Substitutions in a minibinder against a Micrococcales cupin domain-containing protein

The surface covered by this binder was a patch of valine-rich strands and their adjoining loops, dotted with threonines and exposed backbone groups. It belonged to a cupin domain-containing protein from Micrococcales, of which the sequence here may be a single domain. The binder, 70 residues long, lay against it with its first two helices. All structures and binding outcomes described here were computed, not measured.

Target sequence: MRVVTLPRRRIEAFASSGVVMDFLPTVTGGRTGVRLARIDAGGTLGRHRAPTRQMFAVVEGTGVVSTTGYPDVVVGVGQAVLWEPGEDHETRAGTAMLVAVVELDGDLELGPEHVLGEVPGPS

Starting binder: MKDAFIRNFIYQMQHQDPEGARFNAKYGIKQLKEMGVSEEDFEKLMEEIKKVNPDNYKILREAYEEYKRQ

Folding the sequences together gives this model.
């Protein structure tokens, strides 16, 4: 499990105004599935095994991620959790959450802006 | 490991809206104290949050004083 930062930029290209964009890592190769999860405050996305590599990108809200073998981690807006296949995890929403859930069997292109200090794995 | 959790807590408190900051404060105070973060180190991390987000600092300070009364 890793927690990474999503760069957030104001977009002014194409005469845009009032636009702020979060830049998720680029996914290359393989199959990719994308979903949006809306989790009410106090709700839980129950513990399950990641079938493929998974990116859990927080769009709104704050919650606690519990991954087997890792300490619990608070995550919020502008962060993503990256799970490898086979990692069991659950999310408990502290506030209402909107999350982009990306499942992939290809690769994630992570740059310096996606890494703002790692939350360590198992001790 | 304690350092990584401290950095994440500071980051979250600096960048979340007030509702998220209230949740973070309650959860994070307990977690960091259970990990052995000292009073002195907790005061230091609160000053780091204050530098960037004084409104969320006020939320954190209130929660911390409440925690200490328990």
């Amino acid at each position: 499990m890793r927690v990474v930062t999503l760069p957030r930029r104001r977009i002014e290209a194409f005469a845009s105004s009032g636009v702020v964009m979060d830049f998720l890592p680029t996914v290359t190769g393989g199959r990719t599935g994308v979903r949006l999860a809306r989790i009410d405050a106090g709700g839980t996305l129950g513990r399950h095994r990641a079938p493929t590599r998974q990116m859990f990108a927080v769009v709104e809200g704050t919650g606690v991620v519990s991954t087997t073998g890792y300490p619990d981690v608070v995550v919020g807006v502008g962060q993503a959790v990256l799970w490898e296949p086979g990692e069991d995890h659950e999310t408990r929403a502290g506030t209402a959450m909107l999350v982009a859930v990306v499942e992939l069997d290809g690769d994630l292109e992570l740059g310096p802006e996606h890494v703002l200090g790692e939350v360590p794995g198992p001790s | 490991m304690k350092d990584a959790f401290i950095r994440n807590f500071i980051y979250q408190m600096q960048h979340q809206d007030p509702e998220g900051a209230r949740f973070n404060a309650k959860y994070g105070i307990k977690q960091l104290k259970e990990m052995g973060v000292s009073e002195e180190d907790f005061e230091k991390l609160m000053e780091e949050i204050k530098k960037v987000n004084p409104d969320n600092y006020k939320i954190l300070r209130e929660a911390y004083e409440e925690y200490k009364r328990q």

Each step altered the incumbent, the best design up to that point, and was judged against it.

1. The first substitution was N8I, in helix 1. The asparagine had hydrogen-bonded to target Q79 and the backbone of V74, and rested against V119. The predicted effect on binding was a reduction, so the starting design stayed. The variant could not be placed reliably on the target, but an isoleucine side chain can make neither hydrogen bond, which was the likely cost.

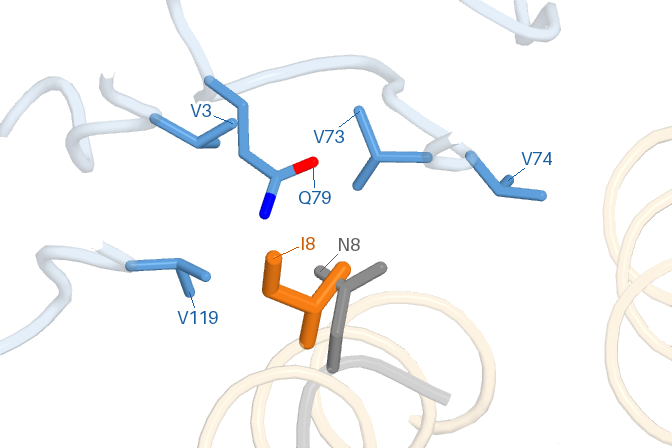
N8I beside target V73, V74, Q79 and V119, with the old side chain in gray, the new one in orange and target residues in blue. The close-ups each come from a single predicted structure, whose polar contacts are dashed; the discussion ignores those that don't recur across predictions.

2. G20T/F23Y changed helix 2, where the glycine had grazed target T62 and T95 and the phenylalanine had covered T62, G63, V64 and G94. The computed verdict was unfavorable, and the pair was dropped. No trustworthy pose emerged. A branched threonine may have crowded the surface, or the tyrosine hydroxyl may have lacked a partner; the two could not be separated.

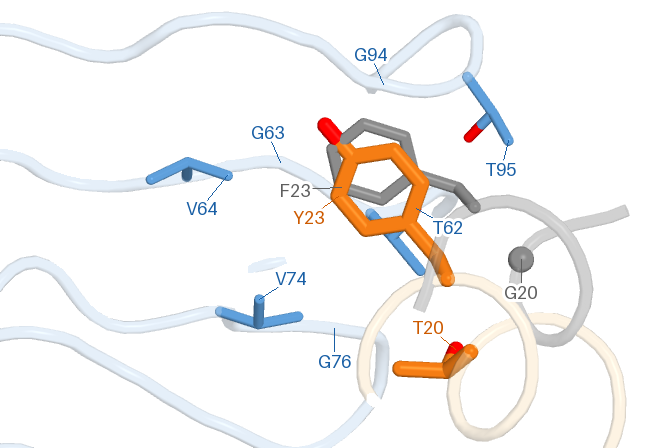
G20T/F23Y with target T62, G63, V64, G94 and T95.

3. Q12L replaced a helix 1 glutamine that had touched target V75 and hydrogen-bonded to Q79. The prediction placed it far above the incumbent, and it was carried forward. The leucine lay against target V74 and V75. Covering this nonpolar stretch of strand with a hydrocarbon side chain was apparently worth much more than the amide's hydrogen bond.

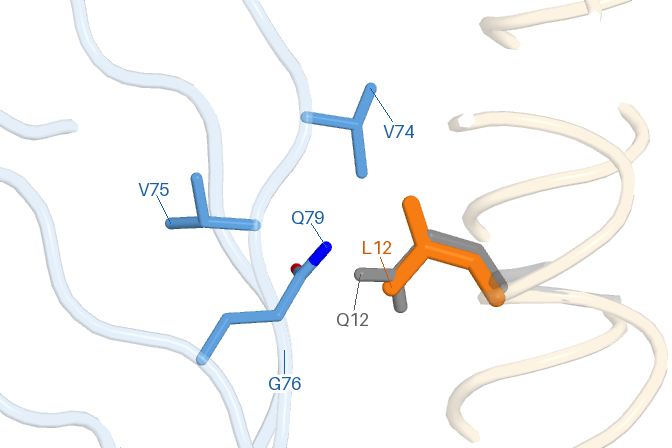
Q12L with target V74, V75, G76 and Q79.

4. G20D put a carboxylate where the helix 2 glycine had only brushed target T62 and T95. Predicted affinity moved upward, and D20 joined L12 in the incumbent. The aspartate met target G61 and T62 and hydrogen-bonded to T95, although binder Q16 lost its contacts with target G76 and V77. A short hydrogen-bond acceptor probably suited this threonine-lined edge, and replacing glycine may also have steadied the helix.

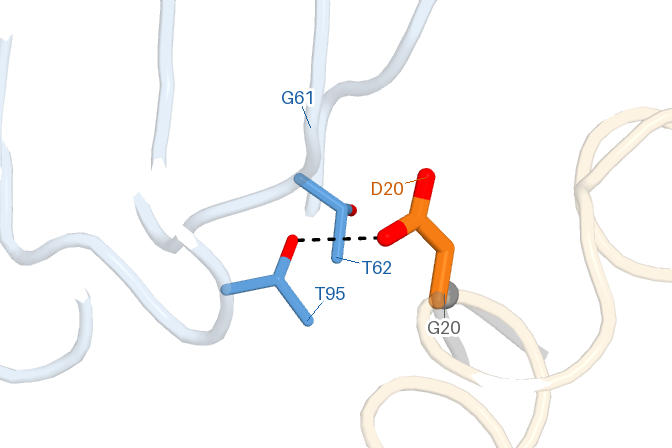
G20D with target G61, T62 and T95.

5. F5N exchanged a helix 1 ring that had rested on target P71, V73 and V119 for a small amide. The modelled effect was a reduction in binding, and F5 stayed. The asparagine only skimmed target P71, D72 and V73, presumably too short and polar to cover a proline and valine surface.

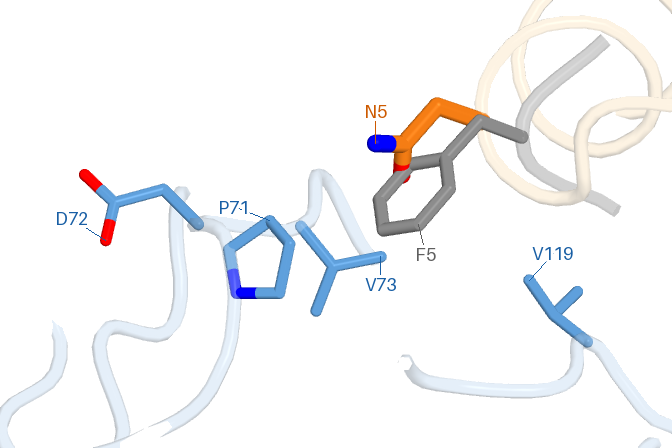
F5N with target P71, D72, V73 and V119.

6. Q16Y/E19H altered the loop between the helices, where the glutamine had hydrogen-bonded to target T62, and helix 2, where the glutamate had leaned on target T95. The predicted verdict was strongly unfavorable, and neither was kept. The complex was too uncertain for contacts to be read. A bulky ring in the loop was one possible cause, but the histidine could not be excluded.

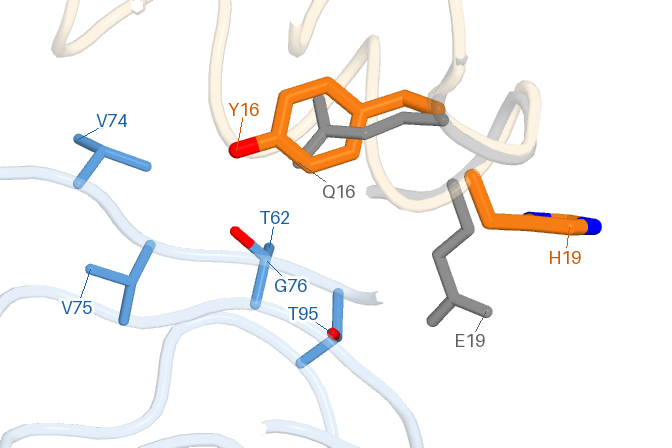
Q16Y/E19H, with the variant laid onto the earlier design's pose, near target T62, G76 and T95.

7. Y11Q replaced the helix 1 tyrosine that had lain across target T5 and Q79. The calculation put it far below the incumbent, which stood. The glutamine made only glancing contact with target T5, Q79 and G117, and small gains along helix 2 did not compensate. The position seemed to need a broader, less polar side chain to fill the space.

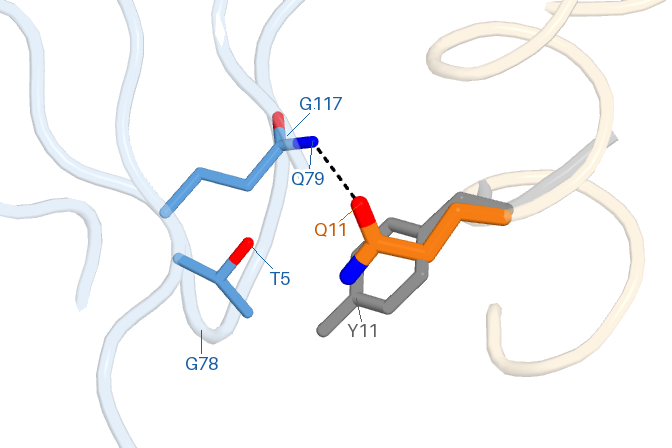
Y11Q with target T5, G78, Q79 and G117.

8. F5Y/Q16F added a hydroxyl to the ring over target P71, V73 and V119, and replaced the loop glutamine bonded to target T62. Expected affinity fell sharply, and the pair was discarded. Yet binder Y5 kept the ring's contacts and bonded to the target P71 backbone, while binder F16 touched target T62 and G76. The contacts did not explain so large a fall, though losing the loop's hydrogen bond may have contributed.

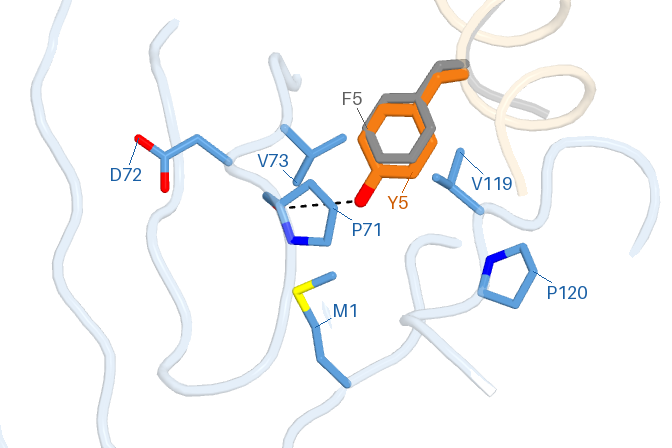
F5Y with target P71, D72, V73, V119 and P120.

9. L12Q restored the original glutamine where the leucine by now touched target V74, V75, G76 and Q79. The predicted effect was a large reduction in binding, so L12 remained. The glutamine hydrogen-bonded to target Q79 and the V74 backbone but packed only against V74, and binder Y11 lost its contact with target Q79. As in step 3, nonpolar coverage appeared to outweigh hydrogen bonding here.

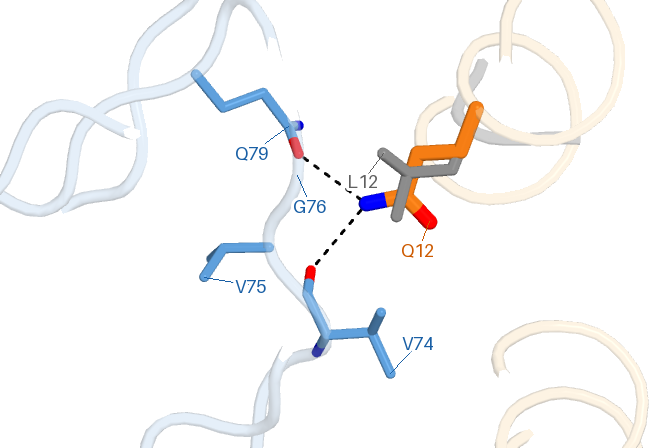
L12Q with target V74, V75, G76 and Q79.

10. A4F/G28Q enlarged a helix 1 alanine that had touched target P120 and a helix 2 glycine with no persistent contact. The computed verdict was favorable, and both entered the incumbent. The new ring reached target V3, V73, L116, V119 and P120, while the glutamine met target V74. Binder R7 and Y11 gained hydrogen bonds to the target backbone at L116 and G78, respectively, though binder F5 let go of target V119. Filling a hydrophobic cluster was a plausible reason, but neither substitution was tested alone.

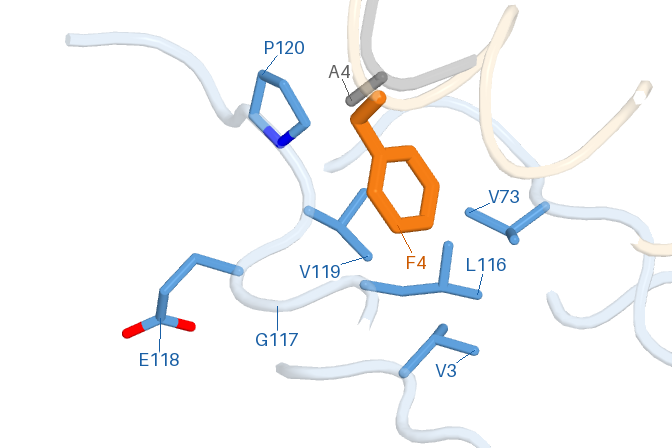
A4F with target V3, V73, L116, V119 and P120.

11. R7I/Y27R replaced the helix 1 arginine bonded to the target L116 backbone and the helix 2 tyrosine lying over target V64 and V74. The prediction ranked it below the incumbent, and it was set aside. The isoleucine touched target L116 without the hydrogen bond, the new arginine still reached both valines, and binder F23 lost target T62 and V64. The missing bond, or a charge laid over nonpolar surface, could have been responsible.

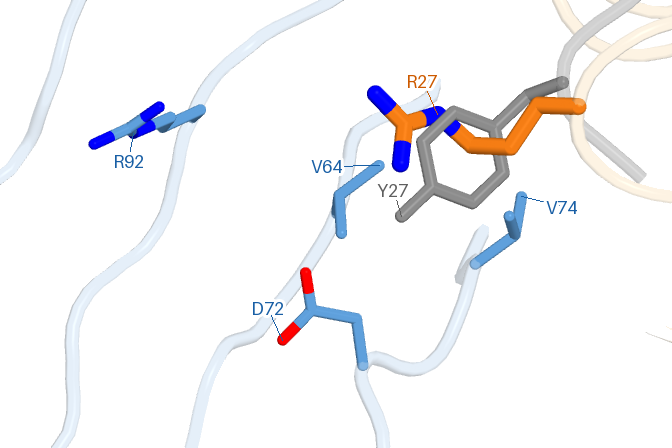
Y27R with target V64, D72, V74 and R92.

12. Q16K put a positive charge in the loop, where the glutamine now only grazed target T62 and G76. Modelled affinity moved downward, and Q16 was retained. The lysine found no lasting partner. Binder L12 gained contacts, but binder E19 and N24 lost theirs with target T95 and T62, respectively, suggesting that the loop influenced how helix 2 was seated.

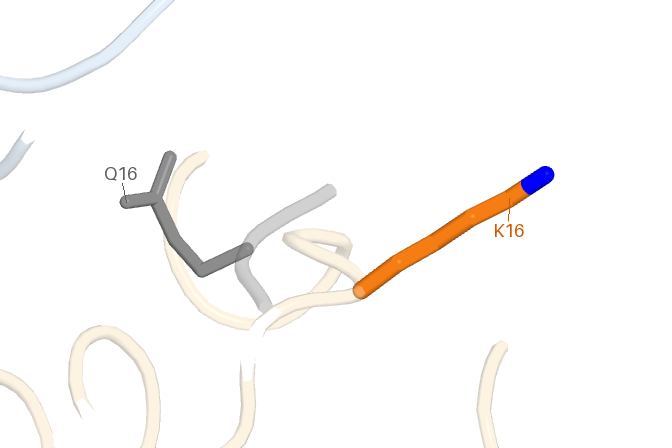
Q16K, with the old binder laid onto the new pose and no target residue close enough to be drawn.

13. R7G/Y11M changed two helix 1 residues: the arginine bonded to the target L116 backbone, and the tyrosine that touched target T5 and Q79 and bonded to the G78 backbone. The predicted effect on binding was about neutral, and the incumbent stayed. The glycine made no stable contact, while the methionine lay on target T5 and L116. Its nonpolar packing, with added contacts from binder F4, N8 and L12, may have offset the lost bonds.

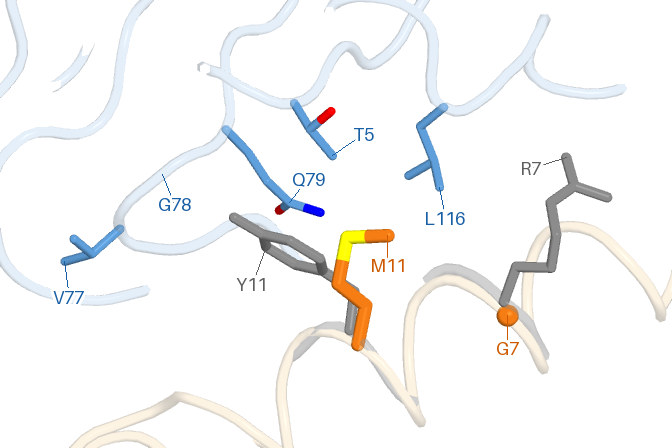
R7G/Y11M with target T5, G78, Q79 and L116.

14. Q16W placed an indole at the loop position where glutamine lightly touched target T62 and G76. The computed verdict was strongly unfavorable, and it was not kept. The tryptophan reached target T62 and V74, but binder E19 and D20 lost their packing against target T95, and the aspartate also left target G61. The ring probably made room for itself at the expense of helix 2.

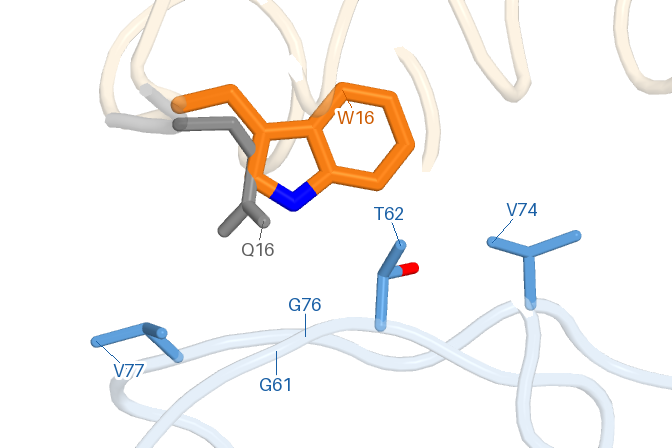
Q16W with target G61, T62, V74, G76 and V77.

15. D17I/E19R replaced two acidic residues, a loop aspartate with no regular target contact and the helix 2 glutamate beside target T95. The calculation placed it above the incumbent, and both were carried forward. The isoleucine remained off the interface and the arginine still touched target T95. Elsewhere, binder L12 gained target V75 and Q79, and binder Q16 gained target G76. Direct contacts explained little; a changed loop shape, or less negative charge facing a net acidic target, might have helped.

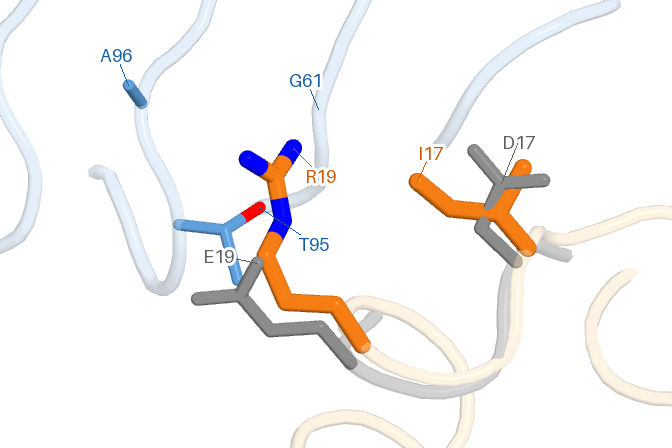
D17I/E19R with target G61, T95 and A96.

16. R19L exchanged that arginine, resting on target T95, for a branched hydrocarbon. Predicted affinity dropped steeply, and R19 stayed. The leucine also touched target T95, but binder Q16 shifted from target G76 and V77 to T62, and binder F23 lost target T62. Since glutamate, arginine and leucine all reached the same threonine, charge or polarity probably mattered more than the contact itself.

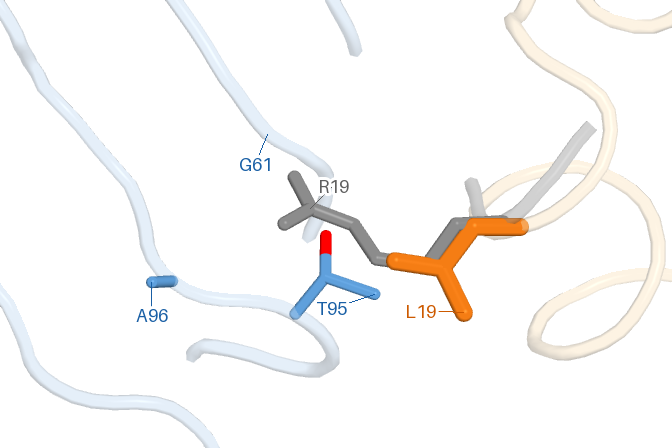
R19L with target G61, T95 and A96.

17. F5Y/Y11H changed two helix 1 rings. The phenylalanine had lain on target P71, V73 and P120, and the tyrosine on target T5, G78 and Q79, with a bond to the G78 backbone. The modelled effect was a reduction in binding, and the incumbent held. Binder Y5 again bonded to the target P71 backbone, whereas the histidine kept target T5 and Q79 but lost G78. The shorter ring may have been the cause, though F5Y was never tested alone.

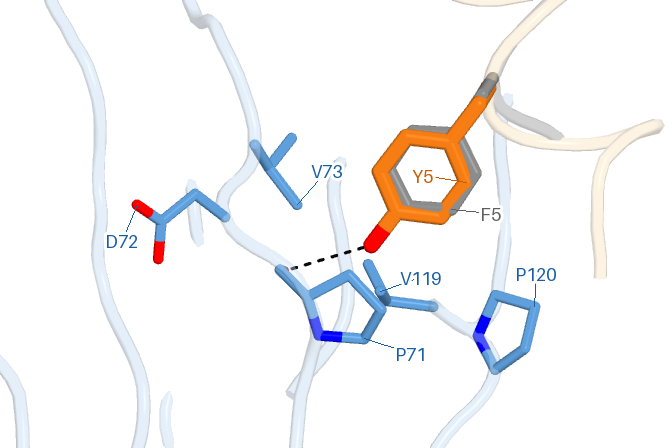
F5Y with target P71, D72, V73, V119 and P120.

The best design overall was the incumbent from step 15, carrying A4F/Q12L/D17I/E19R/G20D/G28Q. It was predicted to bind far better than the starting design, with a confidently modelled interface.

Final binder: MKDFFIRNFIYLMQHQIPRDARFNAKYQIKQLKEMGVSEEDFEKLMEEIKKVNPDNYKILREAYEEYKRQ

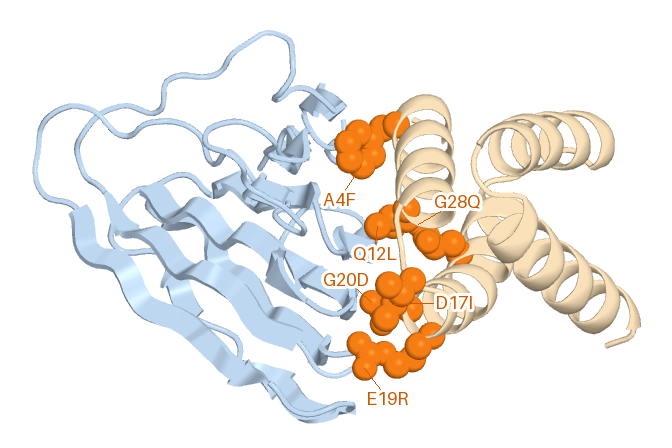
The whole final complex, with the target in pale blue, the binder in pale orange and side chains that differ from the start as orange spheres.

Along helix 1, the predictions favored nonpolar side chains over the target's valines and prolines. The clearest case was binder L12 on target V74 and V75. Binder F5 covered target P71 and V73, and binder F4, which arrived together with Q28, filled the cluster around target L116 and V119. Position 11 did well with tyrosine, tolerated methionine alongside R7G, and fared badly with glutamine. Position 8 instead preferred asparagine to isoleucine, probably for its bonds to target V74 and Q79.

Along helix 2, the predictions favored aspartate at position 20, bonded to target T95, and arginine at 19, introduced with I17. Binder F23 and Y27 covered target V64 and its neighbors, although their replacements were tested only in pairs. The loop did best with glutamine at 16. The changes to avoid, on these predictions, were aromatic residues or lysine at 16, leucine at 19, and polar amides at 5, 11 and 12.